Substitutions in an antibody Fv directed at Phl p 2

The target is the pollen allergen Phl p 2 from Phleum pratense.

Target sequence: VPKVTFTVEKGSNEKHLAVLVKYEGDTMAEVELREHGSDEWVAMTKGEGGVWTFDSEEPLQGPFNFRFLTEKGMKNVFDDVVPEKYTIGATYAPEE

Starting Fv, numbered sequentially along each chain: VH: EVTLKESGPALVKPTQTLTLTCTFSGFSLNKRGMGVGWIRQPPGKALEWLANIYSRNQKRYNPSLKNRLTISKDTSKNQVVLTMTNMDPVDTATYYCARIQRSAFGVWGQGTMVTVSS VL: DIQMTQSPSSLSASVGDRVTITCLASEDIFKFLAWYQQKPGKAPKLLIYAASKLASGVPSRFSGSGSGTDYTLTISSLQPEDFATYYCQQYFDSPRTFGGGTKVEIK

The predicted pose of the binder on its target:
């Protein structure tokens, strides 16, 4: 079982990405998103129940990269976790 | 074919404001994921990042220079403009613009030498 | 700021030699690292991005490796046209920072 997972939530579309982030035994303090073709990390907005969202004026471009800080102080970065052609409700995990 | 070209003055006096223009072709800053950065290199020294601007008008500045730098774009003209205030002889360098590609600087202009001297 | 320390600052090698250049980051950069080649009087050229991915049009004798804080650029068989200064650059966090450069001279 992966230590961290990203589930694309209902309501996600080209201009709105919502992901449920689960980390074994911990919760997220900060989550940042980076689109394909950019090196600019943007803060996601904390929602309810471990969901994090980002709204964009322009269509978002995947695959999507994430970096995070957990409440217990764990930091990590994962490239290409959520594919460009993601499926609503699908759970993605970093490759080992 | 992607190209970028820097233009601006070759000589600037101390305290003056430098304005550099990057004119590019072969891509558009209207396309998402596109960006342009500015980098400088003093003669015989290492490269130093200055600023980036992206298609969504997000801007990032080197914090050591952020009160001196302003970056803007004119997507209809395929131009990015960098302004640097209060120039000093230590700012003498070759100034490059480059297309941001896969988060790295993938295609660079030829550079323009700017000398800051009385 | 994440400091990038390159070593060596210069080296001399013969055509055909295997050359290794090292770049150390002051903190983990999670493979967000690029390598550039710069010949005298010319703009830099991207060689490697994402620590190990070869940029388009770059000869296969160039390769990158590393993780965490330790990264290397390798030229498997040095050619005369590889005389240049090489720079690493992290793009994990702002500000983007470059190493001090490594000048490669052909004997």
């Amino acid at each position: 079982v992966p230590k961290v997972t990203f589930t694309v939530e209902k309501g996600s579309n080209e201009k709105h990405l919502a992901v449920l982030v689960k980390y074994e035994g911990d919760t997220m303090a900060e989550v940042e998103l980076r689109e394909h073709g950019s090196d600019e990390w943007v803060a996601m907005t904390k929602g309810e129940g471990g969901v994090w969202t980002f709204d964009s004026e322009e269509p978002l471009q995947g695959p999507f990269n994430f970096r995070f800080l957990t409440e217990k102080g764990m930091k990590n970065v994962f490239d290409d976790v959520v594919p460009e052609k993601y499926t609503i409700g699908a759970t993605y995990a970093p490759e080992e | 074919e992607v190209t970028l070209k820097e233009s601006g003055p070759a000589l600037v006096k101390p305290t003056q404001t430098l304005t550099l223009t990057c004119t590019f072709s072969g891509f558009s800053l209207n396309k998402r994921g596109m960006g342009v950065g500015w980098i400088r290199q003093p003669p015989g020294k290492a490269l130093e990042w200055l600023a980036n601007i992206y298609s969504r008008n997000q801007k990032r500045y080197n914090p050591s220079l952020k009160n001196r730098l302003t970056i803007s774009k004119d997507t209809s003209k395929n131009q990015v403009v960098l302004t640097m205030t209060n120039m000093d002889p230590v700012d003498t360098a070759t100034y490059y613009c480059a297309r941001i590609q896969r988060s790295a600087f993938g295609v660079w202009g030829q550079g323009t030498m700017v000398t800051v001297s009385s | 700021d994440i400091q990038m320390t390159q070593s060596p600052s210069s080296l001399s090698a013969s055509v055909g030699d295997r050359v290794t250049i090292t770049c150390l980051a002051s903190e983990d950069i999670f493979k967000f690292l690029a390598w550039y080649q710069q010949k005298p009087g010319k703009a830099p050229k991207l060689l490697i991005y994402a620590a190990s991915k070869l940029a388009s049009g770059v000869p296969s004798r160039f390769s990158g490796s590393g993780s965490g804080t330790d990264y290397t650029l390798t030229i498997s068989s040095l050619q005369p046209e590889d005389f240049a200064t090489y720079y690493c650059q992290q793009y994990f966090d702002s500000p983007r920072t470059f190493g001090g450069g490594t000048k490669v001279e052909i004997k």

Nothing here is measured experimentally; all structures and binding effects are computational predictions.

The first variant combines heavy-chain Arg32Thr, Asn52His and Arg102Tyr, and the predicted consequence for complex formation is negligible. Neither it nor the starting Fv can be placed reliably on the target, so contacts offer no explanation. The starting Fv remains the baseline, the best design so far.

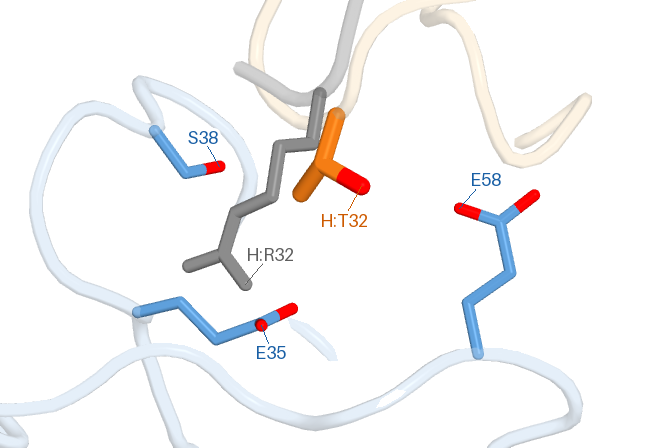
Heavy-chain Arg32Thr with target Glu35, Ser38 and Glu58, the old binder overlaid on the new pose (old side chain gray, new orange, target residues blue). These views use one predicted model apiece and draw its polar contacts as dashes; the text counts only contacts that most of the models share.

For heavy-chain Arg32Glu with Asn52His, the computed verdict is poorer binding. The charge at position 32 is reversed, but the binding mode is still uncertain and the loss cannot be traced to a contact.

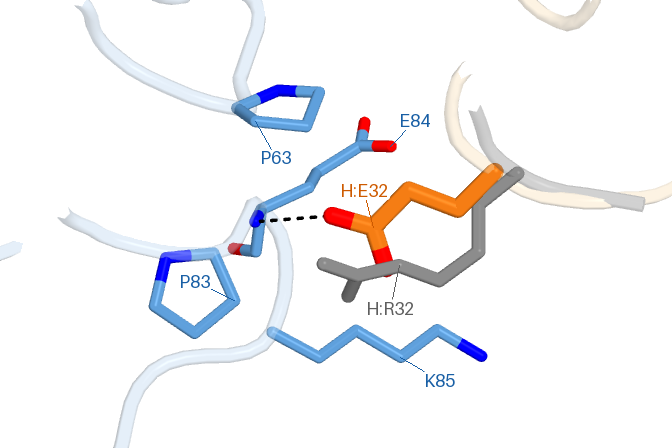
Heavy-chain Arg32Glu with target Pro63, Pro83, Glu84 and Lys85, overlaid in the new pose.

Applied together, heavy-chain Gly33Phe and Ser103Leu and light-chain Ser94Tyr are predicted to be highly beneficial. A well-defined complex appears. In CDR-H1, Phe33 lies against target Glu35, Gly37 and Ser38, while Leu103 in CDR-H3 meets target Arg34 and Asp39. Tyr94 in CDR-L3 makes no lasting contact. The larger heavy-chain side chains plausibly supply packing surface that glycine and serine lack, although no substitution is tested alone. All three enter the baseline.

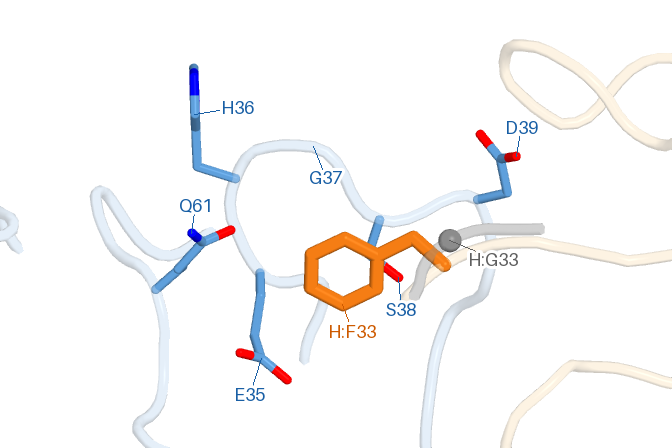
Heavy-chain Gly33Phe with target Glu35 to Asp39 and Gln61, overlaid in the new pose.

By the model's reckoning, the variant with heavy-chain Gln58His and Ile100Arg and light-chain Phe92Ile binds about as well as the baseline. In CDR-H3, Arg100 keeps isoleucine's packing against target Asp39, adds a salt bridge to it and hydrogen-bonds to the target Gly37 backbone. However, heavy-chain His58 only grazes target Glu40, and light-chain position 92 loses its backbone hydrogen bond to target Arg67 and its packing against Val77. The pose shifts, and gains may offset losses. The baseline stands.

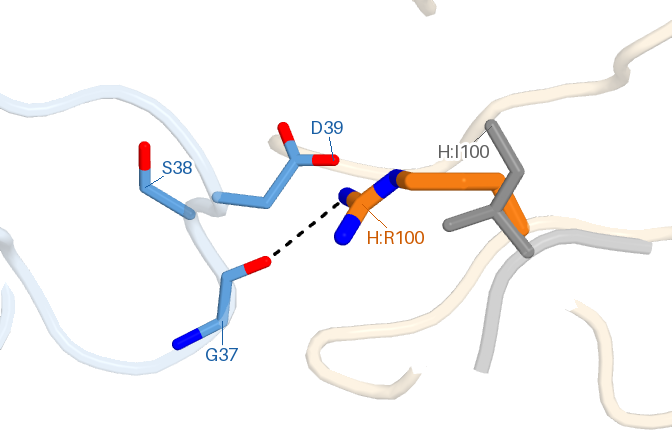
Heavy-chain Ile100Arg with target Gly37, Ser38 and Asp39, overlaid in the new pose.

Once heavy-chain Leu29Val and Gln58Asn and light-chain Arg96Trp are made, the Fv is expected to grip the target slightly more tightly. In CDR-H2, Gln58 merely rests against target Glu40, whereas the shorter Asn58 also hydrogen-bonds to it, a natural pairing of amide and carboxylate. The other positions have no stable target contact before or after, though indirect contributions are possible. All three substitutions are kept.

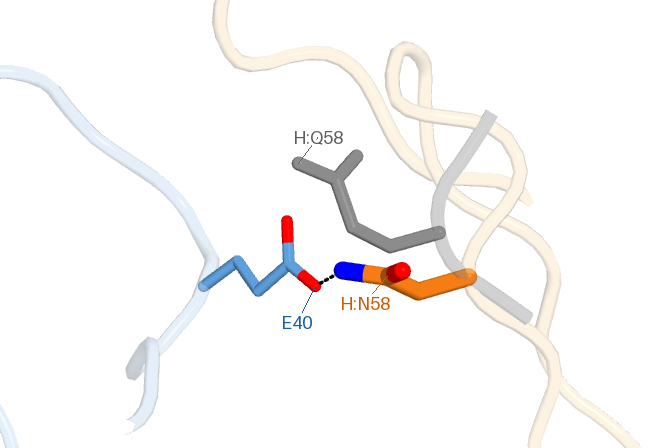
Heavy-chain Gln58Asn with target Glu40.

Compared with the baseline, the heavy-chain Phe33Arg, Arg102His and Leu103Ser variant is judged roughly equivalent in predicted binding. Arg33 gives up the ring's broad packing, and His102 loses a backbone hydrogen bond to target Asp39. Ser103 leaves target Arg34 but bonds to Asp39 through both backbone and hydroxyl, which may compensate. The variant is not adopted.

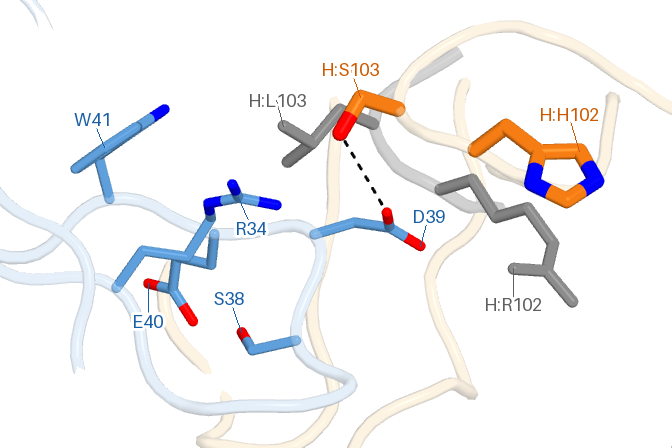
Heavy-chain Leu103Ser and Arg102His with target Arg34 and Ser38 to Trp41.

Heavy-chain Arg32Tyr, Asn58Tyr and Leu103Lys bring a large predicted loss in complex formation. In the baseline, Arg32 forms a salt bridge with target Glu35, lies against Glu58 and hydrogen-bonds to the Pro59 backbone. This side chain is replaced along with the amide that bonds target Glu40 and the leucine beside target Arg34, where lysine might be repelled. No reliable binding mode remains, and the individual effects cannot be separated.

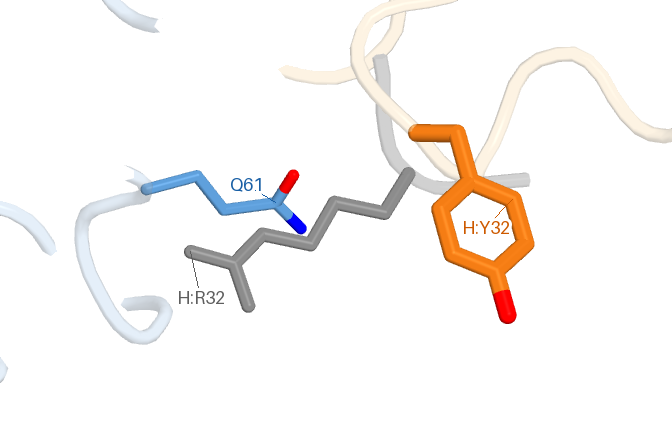
Heavy-chain Arg32Tyr with target Gln61, overlaid in the new pose.

For heavy-chain Arg56Tyr with light-chain Phe30Leu and Phe92Gln, the computed verdict is much poorer binding. Baseline Arg56 pairs with target Glu35, Phe30 covers target Lys75, Asn76 and Val77, and Phe92 contacts target Arg67 and Val77. The variant has no dependable placement, perhaps because both chains lose support at once.

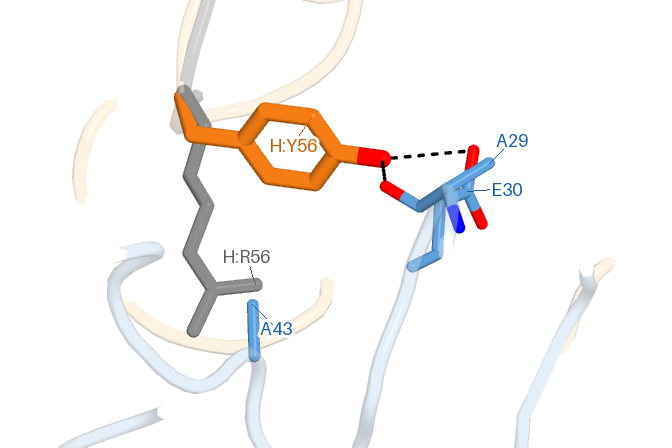
Heavy-chain Arg56Tyr with target Ala29, Glu30 and Ala43, overlaid in the new pose.

Applied to the baseline, heavy-chain Arg32Val and Phe33Gln with light-chain Phe30Thr are predicted to be about neutral. Val32 loses the arginine's contacts, Gln33 only brushes target Gly37 and Asp39, and Thr30 retains just target Lys75. Meanwhile heavy-chain Tyr54 and Ser55 engage target Asp39, possibly making up the difference. The baseline is unchanged.

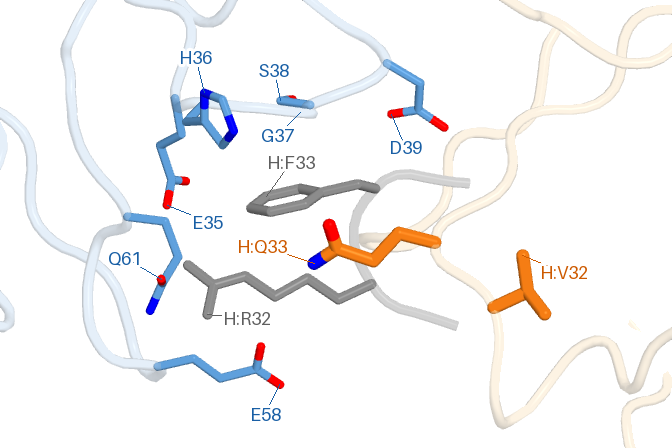
Heavy-chain Phe33Gln and Arg32Val with target Glu35 to Asp39, Glu58 and Gln61.

By the model's reckoning, the heavy-chain Lys31Asn and Gln101Leu variant is a stronger binder than the baseline. Neither new residue holds a target contact, and Gln101's faint touch on target Asp39 disappears. The benefit may be indirect: heavy-chain Tyr54 now packs against that aspartate, and heavy-chain Ser55 hydrogen-bonds to it through backbone and side chain. Both substitutions are carried forward.

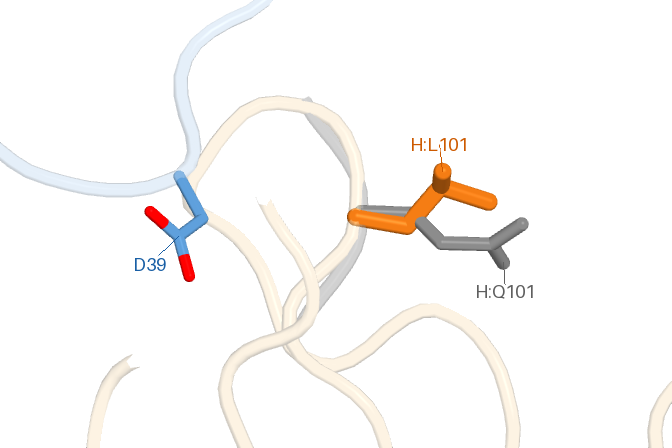
Heavy-chain Gln101Leu with target Asp39.

Once heavy-chain Asn58Gln is made, the Fv is expected to hold the target more loosely. Glutamine keeps the hydrogen bond to target Glu40 and even reaches the Trp41 backbone. Elsewhere, heavy-chain Gly35 and Tyr54 lose contacts with target Asp39, which bonds instead to the CDR-H3 backbone. This isolated reversal favors asparagine, perhaps because the longer amide disturbs the neighboring fit.

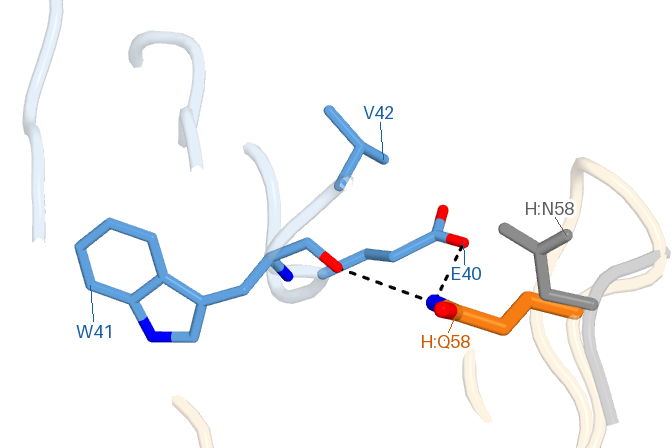
Heavy-chain Asn58Gln with target Glu40, Trp41 and Val42.

Set against the baseline, heavy-chain Phe33Lys is judged about equal in modelled binding. The ring's packing against target Glu35, Gly37, Ser38 and Gln61 shrinks to a light touch on Gly37. A positive charge near this acidic surface may compensate, although the lysine forms no salt bridge. Phenylalanine is retained.

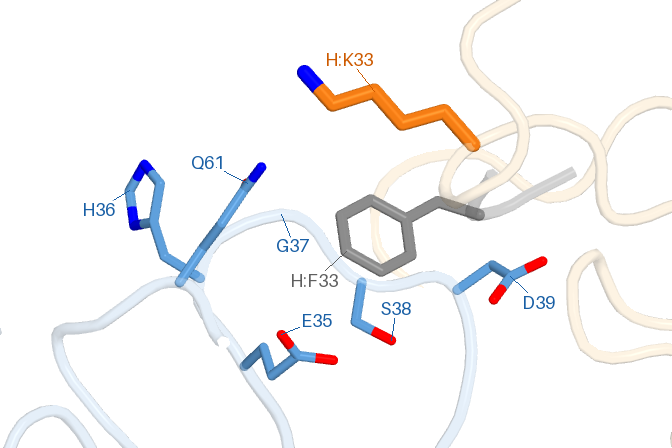
Heavy-chain Phe33Lys with target Glu35 to Asp39 and Gln61.

For heavy-chain Phe33Arg with light-chain Phe92Lys and Asp93Tyr, the predicted consequence for complex formation is a large loss. The Fv no longer settles into a defined position. The light-chain substitutions remove the ring against target Val77 and the salt bridge to target Lys75, while adding positive charge near target Arg67. Because an earlier variant tolerates heavy-chain Arg33, these CDR-L3 changes are the likelier cause, though they are not isolated.

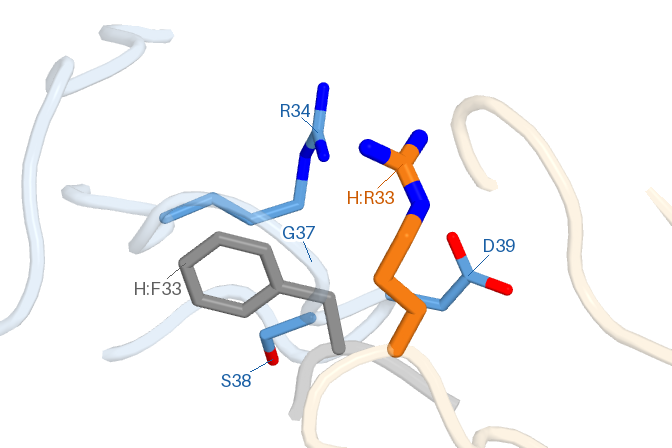
Heavy-chain Phe33Arg with target Arg34 and Gly37 to Asp39, overlaid in the new pose.

The computed verdict on heavy-chain Asn58Asp is poorer binding. Aspartate is similar in size and still rests against target Glu40, but the hydrogen bond gives way to a close approach of negative charges. Repulsion probably contributes, and contacts around target Asp39 also rearrange.

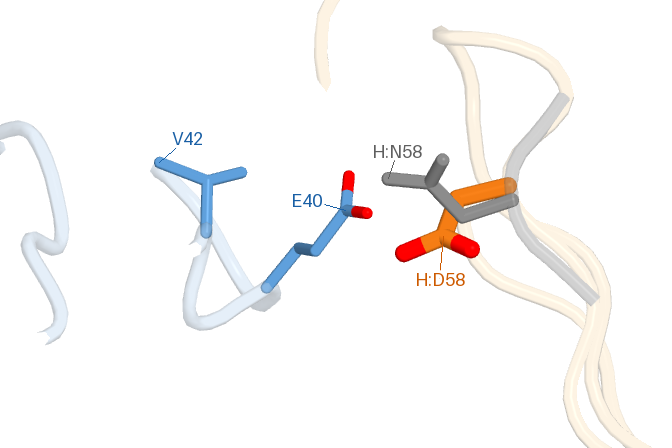
Heavy-chain Asn58Asp with target Glu40 and Val42.

Applied alone, heavy-chain Phe33Asn is predicted to be detrimental. Asparagine only skims target Gly37, Ser38 and Asp39, and heavy-chain Gly35 and Tyr54 lose contacts with that aspartate. A short neutral amide presumably offers neither phenylalanine's surface nor lysine's charge.

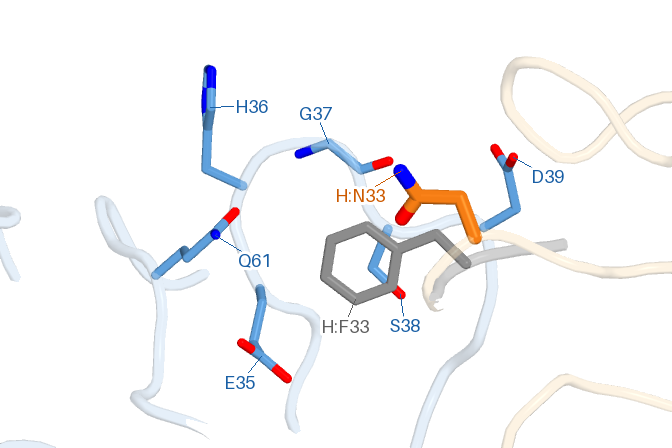
Heavy-chain Phe33Asn with target Glu35 to Asp39 and Gln61.

By the model's reckoning, the heavy-chain Phe33Asn, Ser55Gly and Leu103Ile variant is a far weaker binder. Asn33 packs against only target Gly37 and Ser38, and Gly55 loses serine's hydrogen bonds to target Asp39. Ile103 keeps target Arg34 but trades packing against Asp39 and Glu40 for a backbone hydrogen bond to Asp39. The loss exceeds that from Phe33Asn alone, suggesting a cost from one or both added substitutions.

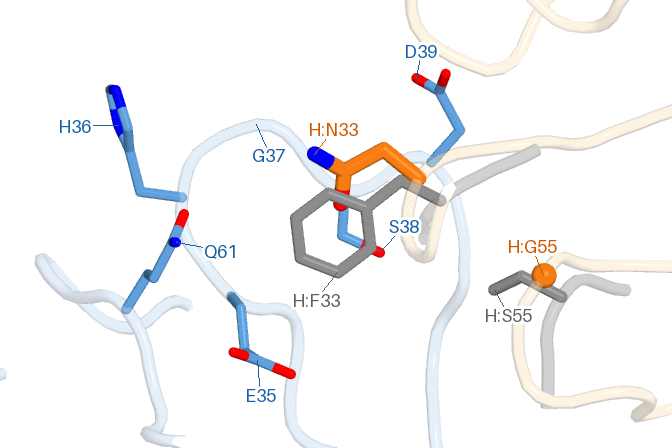
Heavy-chain Phe33Asn and Ser55Gly with target Glu35 to Asp39 and Gln61.

With heavy-chain Met34Tyr in place, the Fv is expected to grip about as tightly as the baseline. Either side chain at this CDR-H1 position makes only marginal contact with target Asp39, which may explain the indifference. Methionine stays.

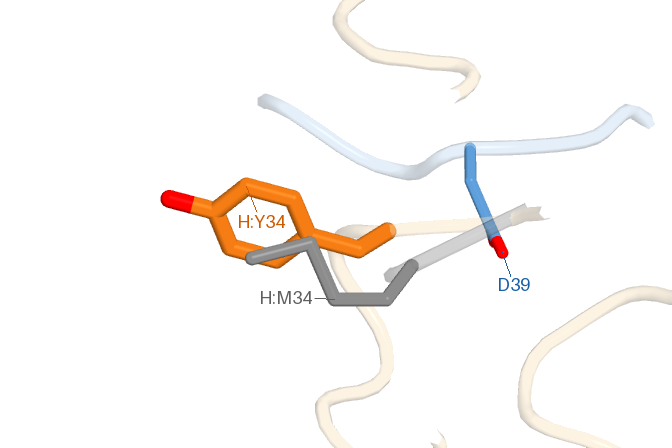
Heavy-chain Met34Tyr with target Asp39.

Compared with the baseline, heavy-chain Phe33Arg with light-chain Phe32Asp is judged worse in predicted binding. Arg33 hydrogen-bonds to target Gln61 and the His36 backbone. In CDR-L1, however, Asp32 gives up the ring's packing against target Trp41 and Val77 and scarcely reaches the latter. A carboxylate probably suits this nonpolar patch poorly, although its effect is not tested separately.

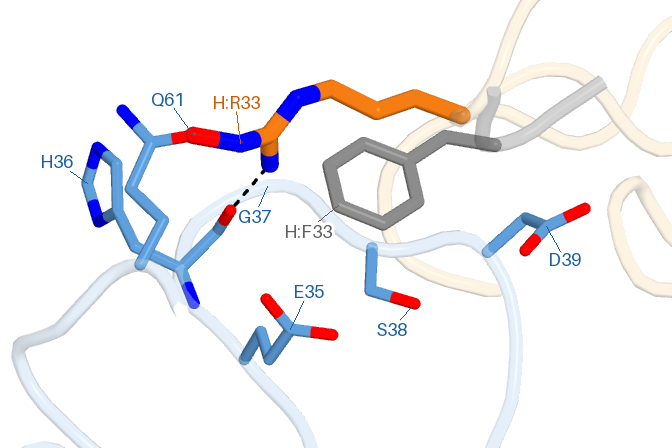
Heavy-chain Phe33Arg with target Glu35 to Asp39 and Gln61.

Light-chain Ala55Glu brings a predicted gain in complex formation. This CDR-L2 position has no persistent target contact with either side chain. Elsewhere, heavy-chain Arg56 gains a hydrogen bond to target Ser56, and light-chain Phe92 packs against target Arg67. Both contacts also appear with heavy-chain Phe33Lys without a net benefit, so they do not fully explain the gain. The substitution is kept.

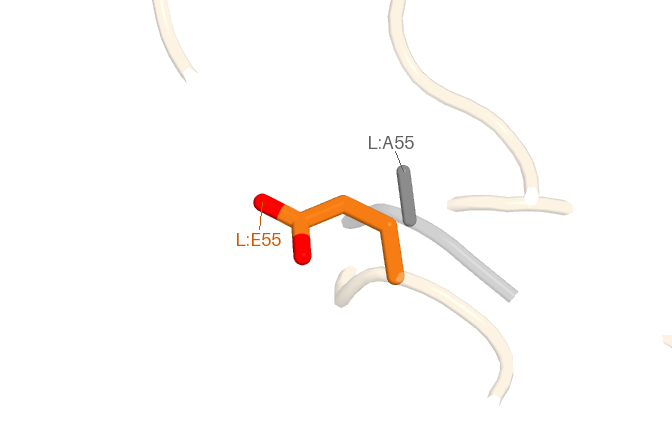
Close-up of light-chain Ala55Glu.

This variant is the best overall, with a confidently modelled interface and predicted binding far better than that of the starting Fv. It carries heavy-chain Leu29Val, Lys31Asn, Gly33Phe, Gln58Asn, Gln101Leu and Ser103Leu, and light-chain Ala55Glu, Ser94Tyr and Arg96Trp.

Final Fv: VH: EVTLKESGPALVKPTQTLTLTCTFSGFSVNNRFMGVGWIRQPPGKALEWLANIYSRNNKRYNPSLKNRLTISKDTSKNQVVLTMTNMDPVDTATYYCARILRLAFGVWGQGTMVTVSS VL: DIQMTQSPSSLSASVGDRVTITCLASEDIFKFLAWYQQKPGKAPKLLIYAASKLESGVPSRFSGSGSGTDYTLTISSLQPEDFATYYCQQYFDYPWTFGGGTKVEIK

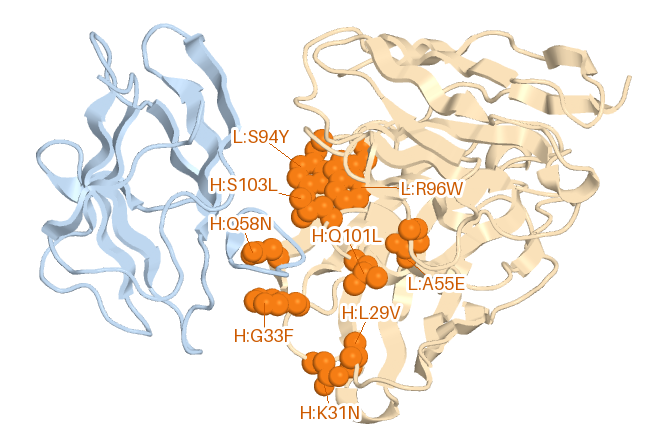
The final complex, with the target pale blue, the binder pale orange and side chains that differ from the start as orange spheres.

The predictions favor a heavy chain that meets the target's acidic stretch from Glu35 to Glu40 with positive charge, hydrogen-bond donors and packing surface. Heavy-chain Arg32 and Arg56 pair with target Glu35, while heavy-chain Gly35, Tyr54, Ser55, Ile100 and Leu103 surround target Asp39. Single substitutions give the clearest preferences: asparagine over glutamine or aspartate at heavy-chain position 58, facing target Glu40, and phenylalanine or lysine over asparagine at heavy-chain position 33.

On the light chain, the predictions favor aromatic residues at positions 30, 32 and 92 against the target surface around Trp41, Arg67 and Val77, with acidic residues at 27 and 93 beside target Lys75. These preferences rest on modelled contacts and combined substitutions, so they are less certain. The predictions argue against charged replacements for light-chain Phe32 or Phe92, and against removing several interface side chains without compensating contacts. They also reward some changes outside the contact surface, notably glutamate at light-chain position 55.